The target is a bacterial DUF86 domain-containing protein.

Target sequence: MTNPSPLPRLTDIVEAIERIYKALGNISTFDDFKTDWQLQWIVERGVEIVSEASRHLSVELKERHPDIPWPKVAGIGNIIRHDYENVSLPIMWRLLEEYLPALEKVCRHELEVEIARRKTQQ

Starting nanobody, numbered sequentially along the chain: QVQLAESGGGLVQPGGSLRLSCSASGGLFVLKVAGWYRQAPGKQRELVASIEGGSSGETNYADSVKGRFTISRDNVEKRVYLEMNNLKPEDTAVYYCNAKNNKREYWGQGTQVTVSS

Computed backbone of the complex, before any changes:
């Protein structure tokens, strides 16, 4: 039995997080984020990419990292798409502050493991 | 709204080691340049070490501490550390945790490090 390589999905997640961080730049408060619709749009798209890619990661990978709230990550895209009165902004801000650093660390680790595994198969 | 709190200071003999820790709360710590500064009595505050935010993690050190001190950060736990080895009397100072970006800069209250026989 073979699972699809996680390499494309892990790469998508890491790159989206890097772009989210770059776009946030010098933002330090929720109020700064709340008043900048252009930034919100960029972050929303980045978060949607992270959410979609995470849904395609294997159960085995996710079970190695139980501290990541994988169901919340997978579901955030749906919350964003149904935000009618700015309900998603506080939820997105919490993702940025609380979960993105841990998710980046996990995904970079798994990416390095997969790259190393591929080198030994050469 | 970033708050910084230092710990780990104390009295140590020359040649000894200490590990300073700084905890951060709020304000997207992951995006900030974190660092340690020190100020000895009668002297100006000087940079000891800094570490870039985001995915970079690039470090910089004052010449006087290169090879002896190591800065690191934990973006998950929102902490920055300074491992200080081979301490010398001239390292005696109040050490301050710092976090900043181009618009805002935050300081801890400081922790005393004293290197004396």

All structures and binding effects here are computed predictions, not laboratory measurements.

The first round makes Leu31Ser in the binder's CDR1, and what it produces is weaker predicted binding. Leucine rests against Tyr21 and Leu24 on a target helix, while the serine variant has no reliable placement. A small polar side chain probably cannot cover that hydrophobic patch. The starting design remains the running best.

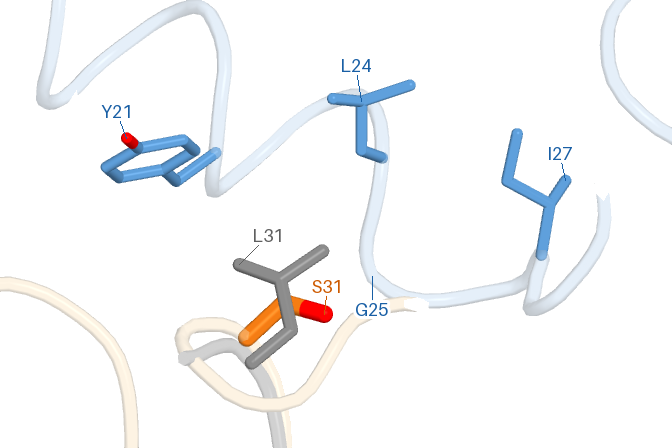
Leu31Ser near target Tyr21 and Leu24, with the old side chain gray, the new one orange and target residues blue. The close-ups each come from a single predicted structure, whose polar contacts are dashed; the text follows the consensus of the predictions, so the two can differ.

Here's my read on Gly57Thr, in CDR2: probably a large loss in predicted affinity. The glycine makes no steady target contact, so contacts do not explain why the modelled complex becomes uncertain. The loop may need a backbone shape that threonine disfavors.

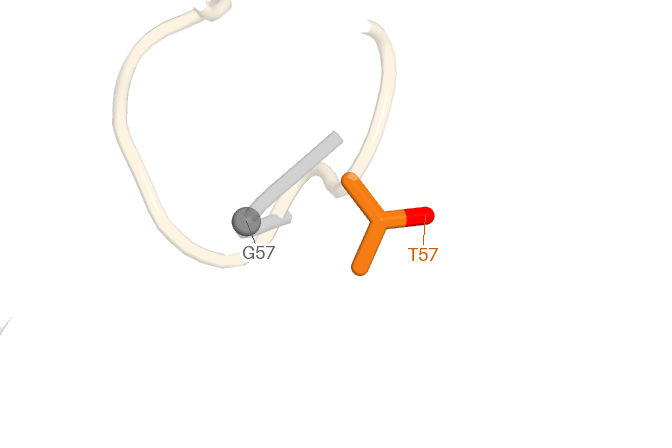
Gly57Thr, with no target residue close enough to draw.

For binding to the target, Asn101Leu in CDR3 is predicted to be very harmful. Asparagine hydrogen-bonds to Ser28 and the Asn26 backbone in a target loop. Leucine's side chain can form neither bond, which may be why no convincing pose emerges.

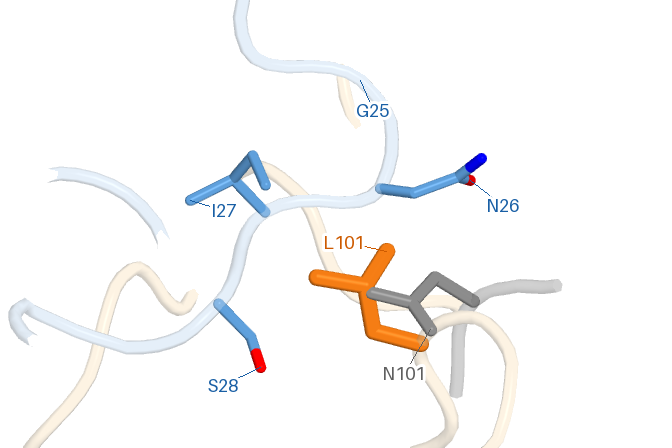
Asn101Leu beside target Asn26 and Ser28.

Given Gly27Leu in CDR1, the model expects diminished binding. The glycine backbone hydrogen-bonds to target Glu97, whereas the leucine variant cannot be placed with confidence. A side chain here may crowd the approach or bend the loop.

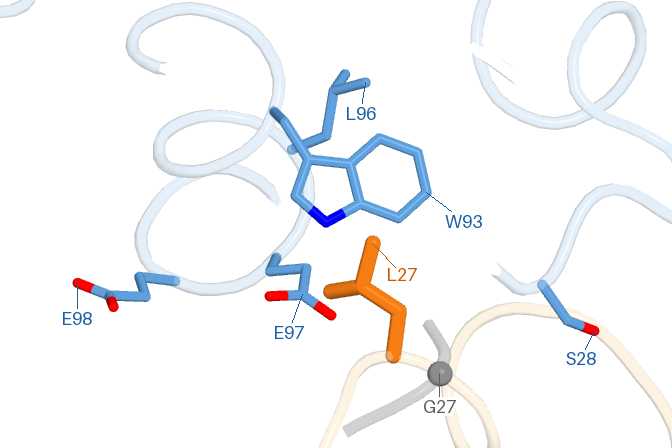
Gly27Leu overlaid on the earlier design's pose, near target Trp93 and Glu97.

Should Asn101Asp be made in CDR3, recognition of the target is predicted to improve. Aspartate keeps the hydrogen bond to target Ser28 but gives up the contacts with target Asn26. Nearby, the binder's Asn102 loses a backbone hydrogen bond to Asn26, and its Lys103 trades packing on that residue for a salt bridge with target Asp32. The gain may come from this new charge pair and from aspartate's strength as a hydrogen-bond acceptor. Asp101 enters the running best.

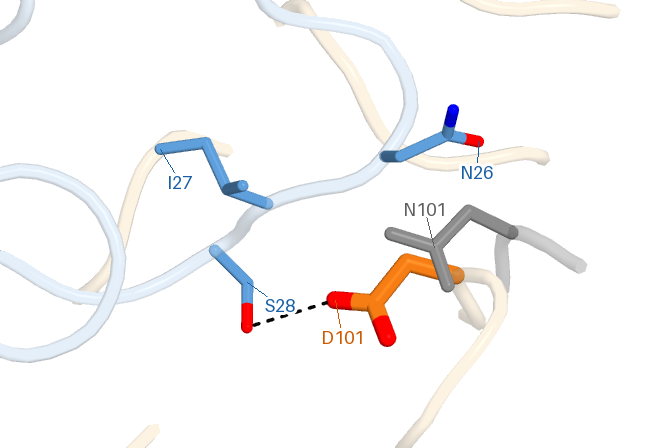
Asn101Asp beside target Asn26, Ile27 and Ser28.

The binder is next changed by Lys32His in CDR1 and Gly54Ile in CDR2. What follows for predicted binding is severe impairment. The lysine only grazes target Ser28 and the glycine only grazes target Tyr21, yet replacing them leaves the pose unresolved. Bulky isoleucine may fit poorly, but the two effects cannot be separated.

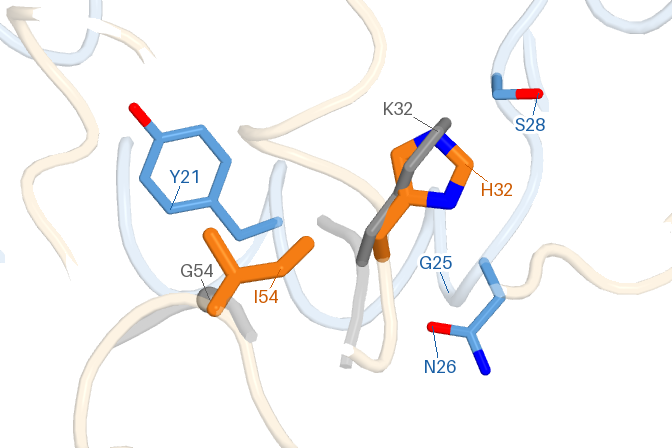
Lys32His and Gly54Ile near target Tyr21 and Ser28.

What Gly54Ser produces on its own is weaker predicted binding. The faint contact with target Tyr21 disappears, the binder's Val30 leaves target Pro101, and its Ser55 loses a hydrogen bond to target Glu104. Even a small side chain here seems to shift the surrounding loops, so Gly54 stays.

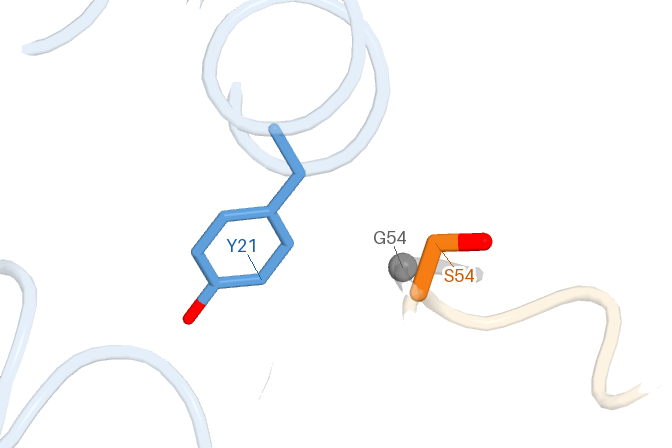
Gly54Ser near target Tyr21.

My read on Leu28Tyr, in CDR1, is a probable steep loss in modelled affinity. Leucine nestles against Trp93, Leu96 and Glu97 on a target helix, and the tyrosine variant finds no dependable pose. A longer, rigid ring tipped with a hydroxyl likely suits this largely hydrophobic spot poorly.

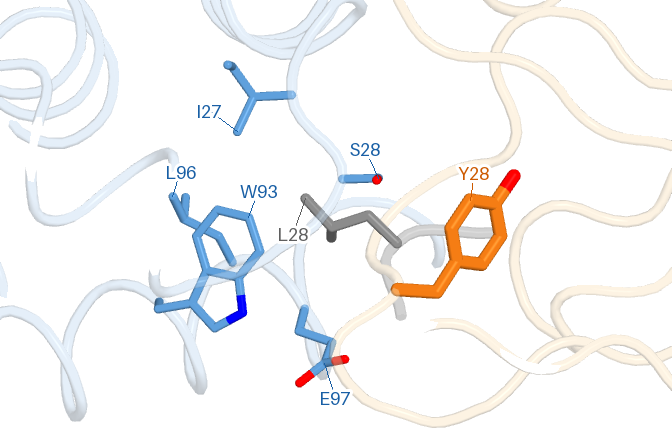
Leu28Tyr beside target Trp93, Leu96 and Glu97.

For target binding, Gly27Arg in CDR1 is computed to be very harmful. In the running best, the glycine just brushes target Glu97. Arginine might seem a natural partner for that acid, but the variant's placement is uncertain. Together with the leucine result, this suggests a need for glycine's small size or flexibility.

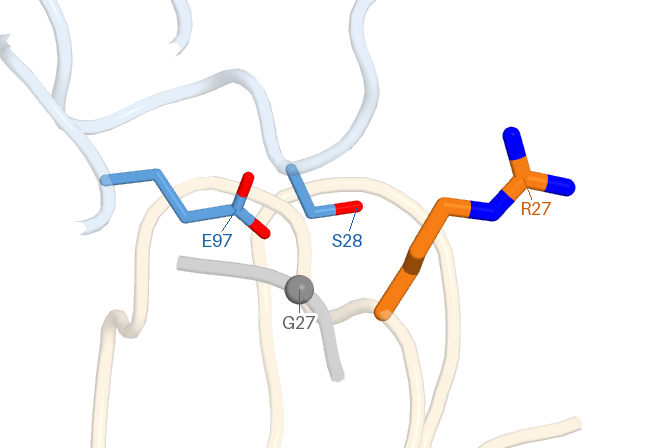
Gly27Arg overlaid on the earlier design's pose, near target Ser28 and Glu97.

Given Val30Met and Leu31Ser together in CDR1, the model expects diminished binding. Methionine keeps valine's packing on target Tyr21 and Pro101. Serine abandons leucine's hold on target Tyr21 and Leu24 and only skims target Gly25 and Ile27. The binder's Leu28 now reaches target Leu24, apparently too little compensation, though neither change can be blamed alone.

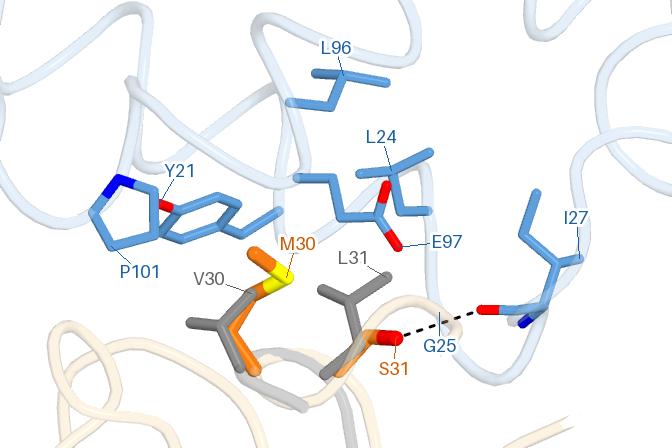
Val30Met and Leu31Ser near target Tyr21, Leu24 and Pro101.

Should Leu31Glu be made, predicted recognition deteriorates sharply. Leucine's packing on target Tyr21 and Leu24 gives way to an uncertain pose. Burying a charge against these side chains would be costly, and nearby target Glu18 might add repulsion.

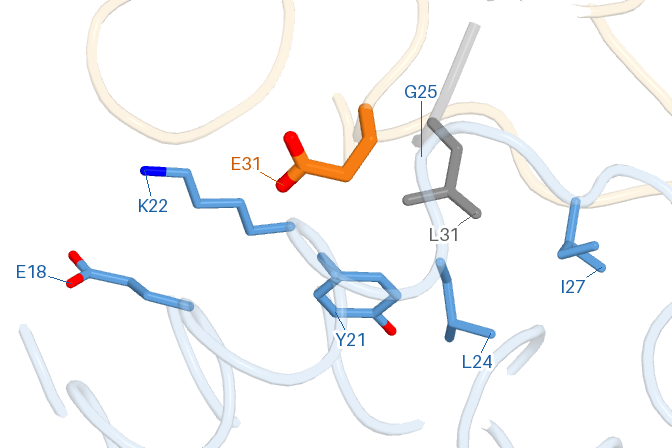
Leu31Glu near target Glu18, Tyr21 and Leu24.

The binder is now changed by Leu31Ser and Lys32Leu, and what follows is a predicted enhancement. Serine leaves target Tyr21 and Leu24 for the target loop, hydrogen-bonding through its own backbone to Asn26, bonding to the Ile27 backbone and lying against Asn26 and Ser28. Leu32 packs on target Ser28, which lysine hardly reached. The binder's Leu28 adds packing on target Leu24 and Ser28, plus a backbone-to-backbone bond with the latter. Against this, the binder's Val30 loses target Pro101 and its Asn102 loses a bond to target Asn26.

Serine fared worse in both earlier rounds that tried it, so its value seems to depend on neighbors that let CDR1 settle against the target loop. Leu32 is never tested alone, so the credit belongs to the pair, and both join Asp101 in the running best.

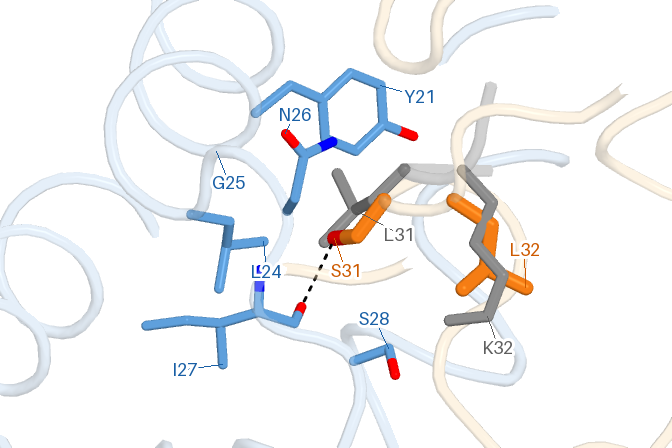
Leu31Ser and Lys32Leu beside target Asn26, Ile27 and Ser28.

What Leu32Gln in CDR1 and Asn102Asp in CDR3 produce is essentially unaltered predicted binding. Glutamine still packs on target Ser28 and adds a hydrogen bond to it, while framework Asn75 of the binder gains contact with target Pro101. Aspartate preserves asparagine's backbone bond to target Asn26 and its packing on Asn26 and Ile27, but brings a negative charge near target Asp32. Gains and repulsion may cancel, and neither change is kept.

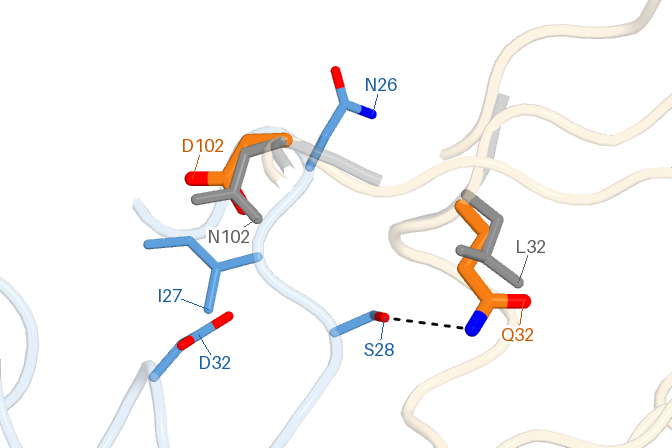
Leu32Gln and Asn102Asp near target Asn26, Ser28 and Asp32.

Here's my read on reverting with Ser31Leu and Asp101Asn: probably a large drop in computed affinity. Leucine returns to target Tyr21 and Leu24, forfeiting serine's bonds to the loop, and asparagine swaps target Ser28 for Asn26. Some starting contacts reappear, but the binder's Leu28 stops packing on target Ser28 and its Asn102 loses the backbone-to-backbone bond with target Asn26. The close grip on the loop appears to be worth more, although the two reversions are not tested separately.

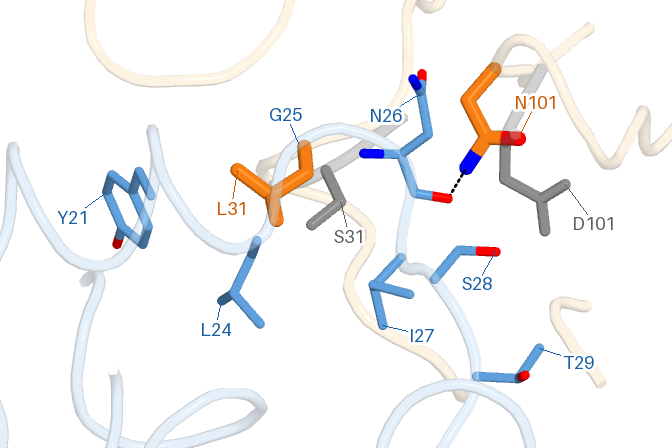
Ser31Leu and Asp101Asn near target Tyr21, Leu24, Asn26 and Ser28.

For binding to the target, Ser31Arg is predicted to be highly damaging. Serine's hydrogen bonds to target Asn26 and Ile27 are replaced by no trustworthy pose. Arginine is probably too long for so close a fit.

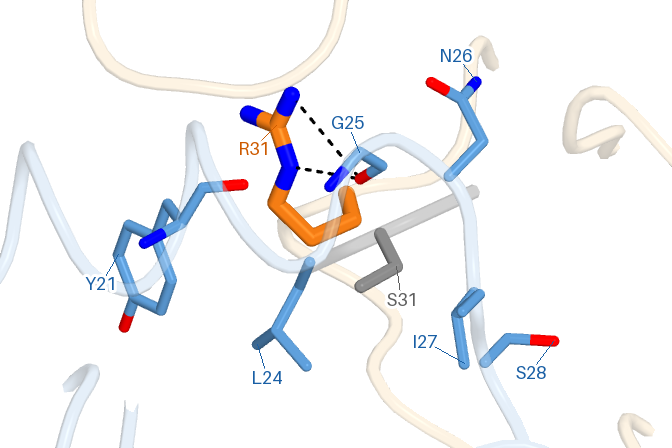
Ser31Arg beside target Asn26, Ile27 and Ser28.

Given Lys103Tyr in CDR3, the model expects diminished binding. Tyrosine still lies against target Asp32 but cannot form lysine's salt bridge. The binder's Asp101 now sits near that same acid, and its Asn102 loses target Ile27. Lysine's positive charge likely both grips the target and buffers the neighboring negative charges.

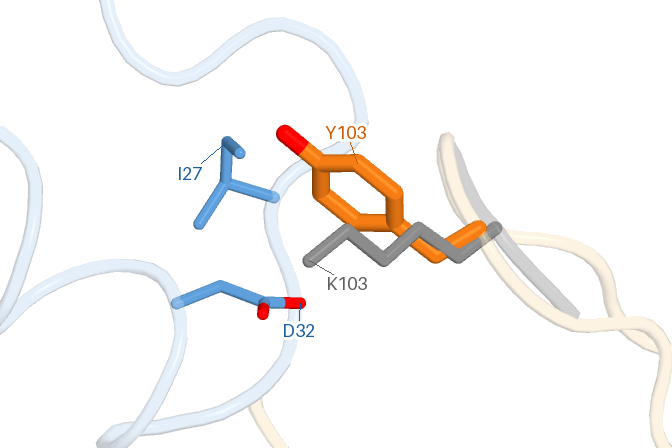
Lys103Tyr near target Ile27 and Asp32.

Should Ser31Tyr be made, recognition is expected to deteriorate greatly. Tyrosine retains a hydroxyl, but the model no longer settles on a pose. The ring presumably cannot fit where serine tucks against target Asn26 and Ile27.

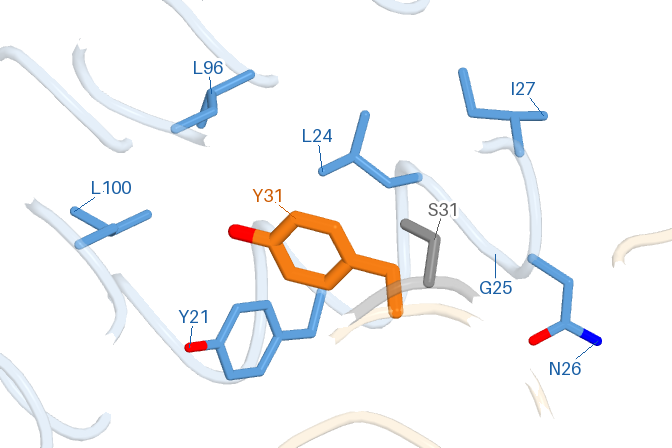
Ser31Tyr near target Tyr21, Leu24, Asn26 and Ile27.

The binder is changed by Ala34Met in CDR1, and what follows for predicted binding is enhancement. Neither residue steadily touches the target, so contacts do not explain the gain. Methionine may fill space within the nanobody and support its loops. Met34 joins the running best.

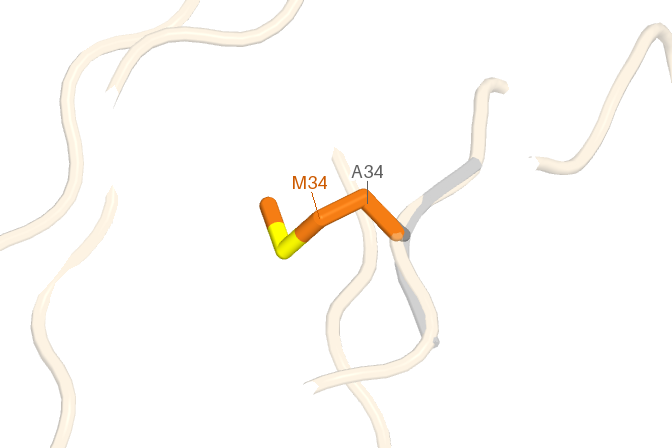
Ala34Met, with no target residue close enough to draw.

What Asp101Pro produces is much weaker predicted binding. Aspartate hydrogen-bonds to and packs against target Ser28, whereas proline makes only glancing contact with Asn26 and Ser28. Elsewhere, the binder's Ser31 loses its backbone bond to target Asn26, its Leu32 leaves target Ser28, and its Lys78 loses a salt bridge to target Glu98. Removing the polar anchor and constraining the backbone seems to loosen the wider interface.

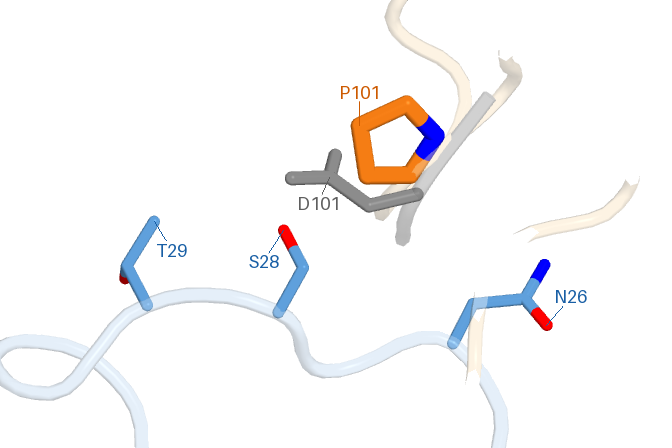
Asp101Pro near target Asn26, Ser28 and Thr29.

The best design overall carries Leu31Ser, Lys32Leu, Ala34Met and Asn101Asp. It has a confidently modelled interface and is predicted to bind far better than the start.

Final sequence: QVQLAESGGGLVQPGGSLRLSCSASGGLFVSLVMGWYRQAPGKQRELVASIEGGSSGETNYADSVKGRFTISRDNVEKRVYLEMNNLKPEDTAVYYCNAKDNKREYWGQGTQVTVSS

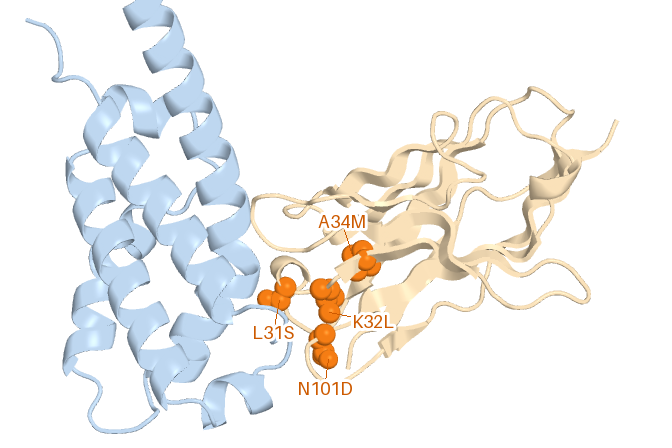
The final complex, with the target pale blue, the binder pale orange and side chains that differ from the start as orange spheres.

The predictions favor a binder that closely grips the target loop at Asn26, Ile27 and Ser28. On the binder, that means a small polar Ser31 paired with Leu32, a hydrogen-bond-accepting Asp101, and backbone bonds from Leu28 and Asn102. The target's helices call for aliphatic side chains: binder Leu28 against Leu24, Trp93 and Leu96, Val30 against Tyr21, and framework Val76 against Pro101, Ala102 and Lys105. The target's acids take positive or polar partners, with binder Lys103 and Arg104 at Asp32, Lys78 at Glu98 and Ser55 at Glu104. Away from the interface, methionine is favored at binder position 34.

The predictions also favor keeping the binder's glycines at 27, 54 and 57. They argue against tyrosine at 28, charged or aromatic residues at 31, leucine or proline at 101, and losing the positive charge at 103.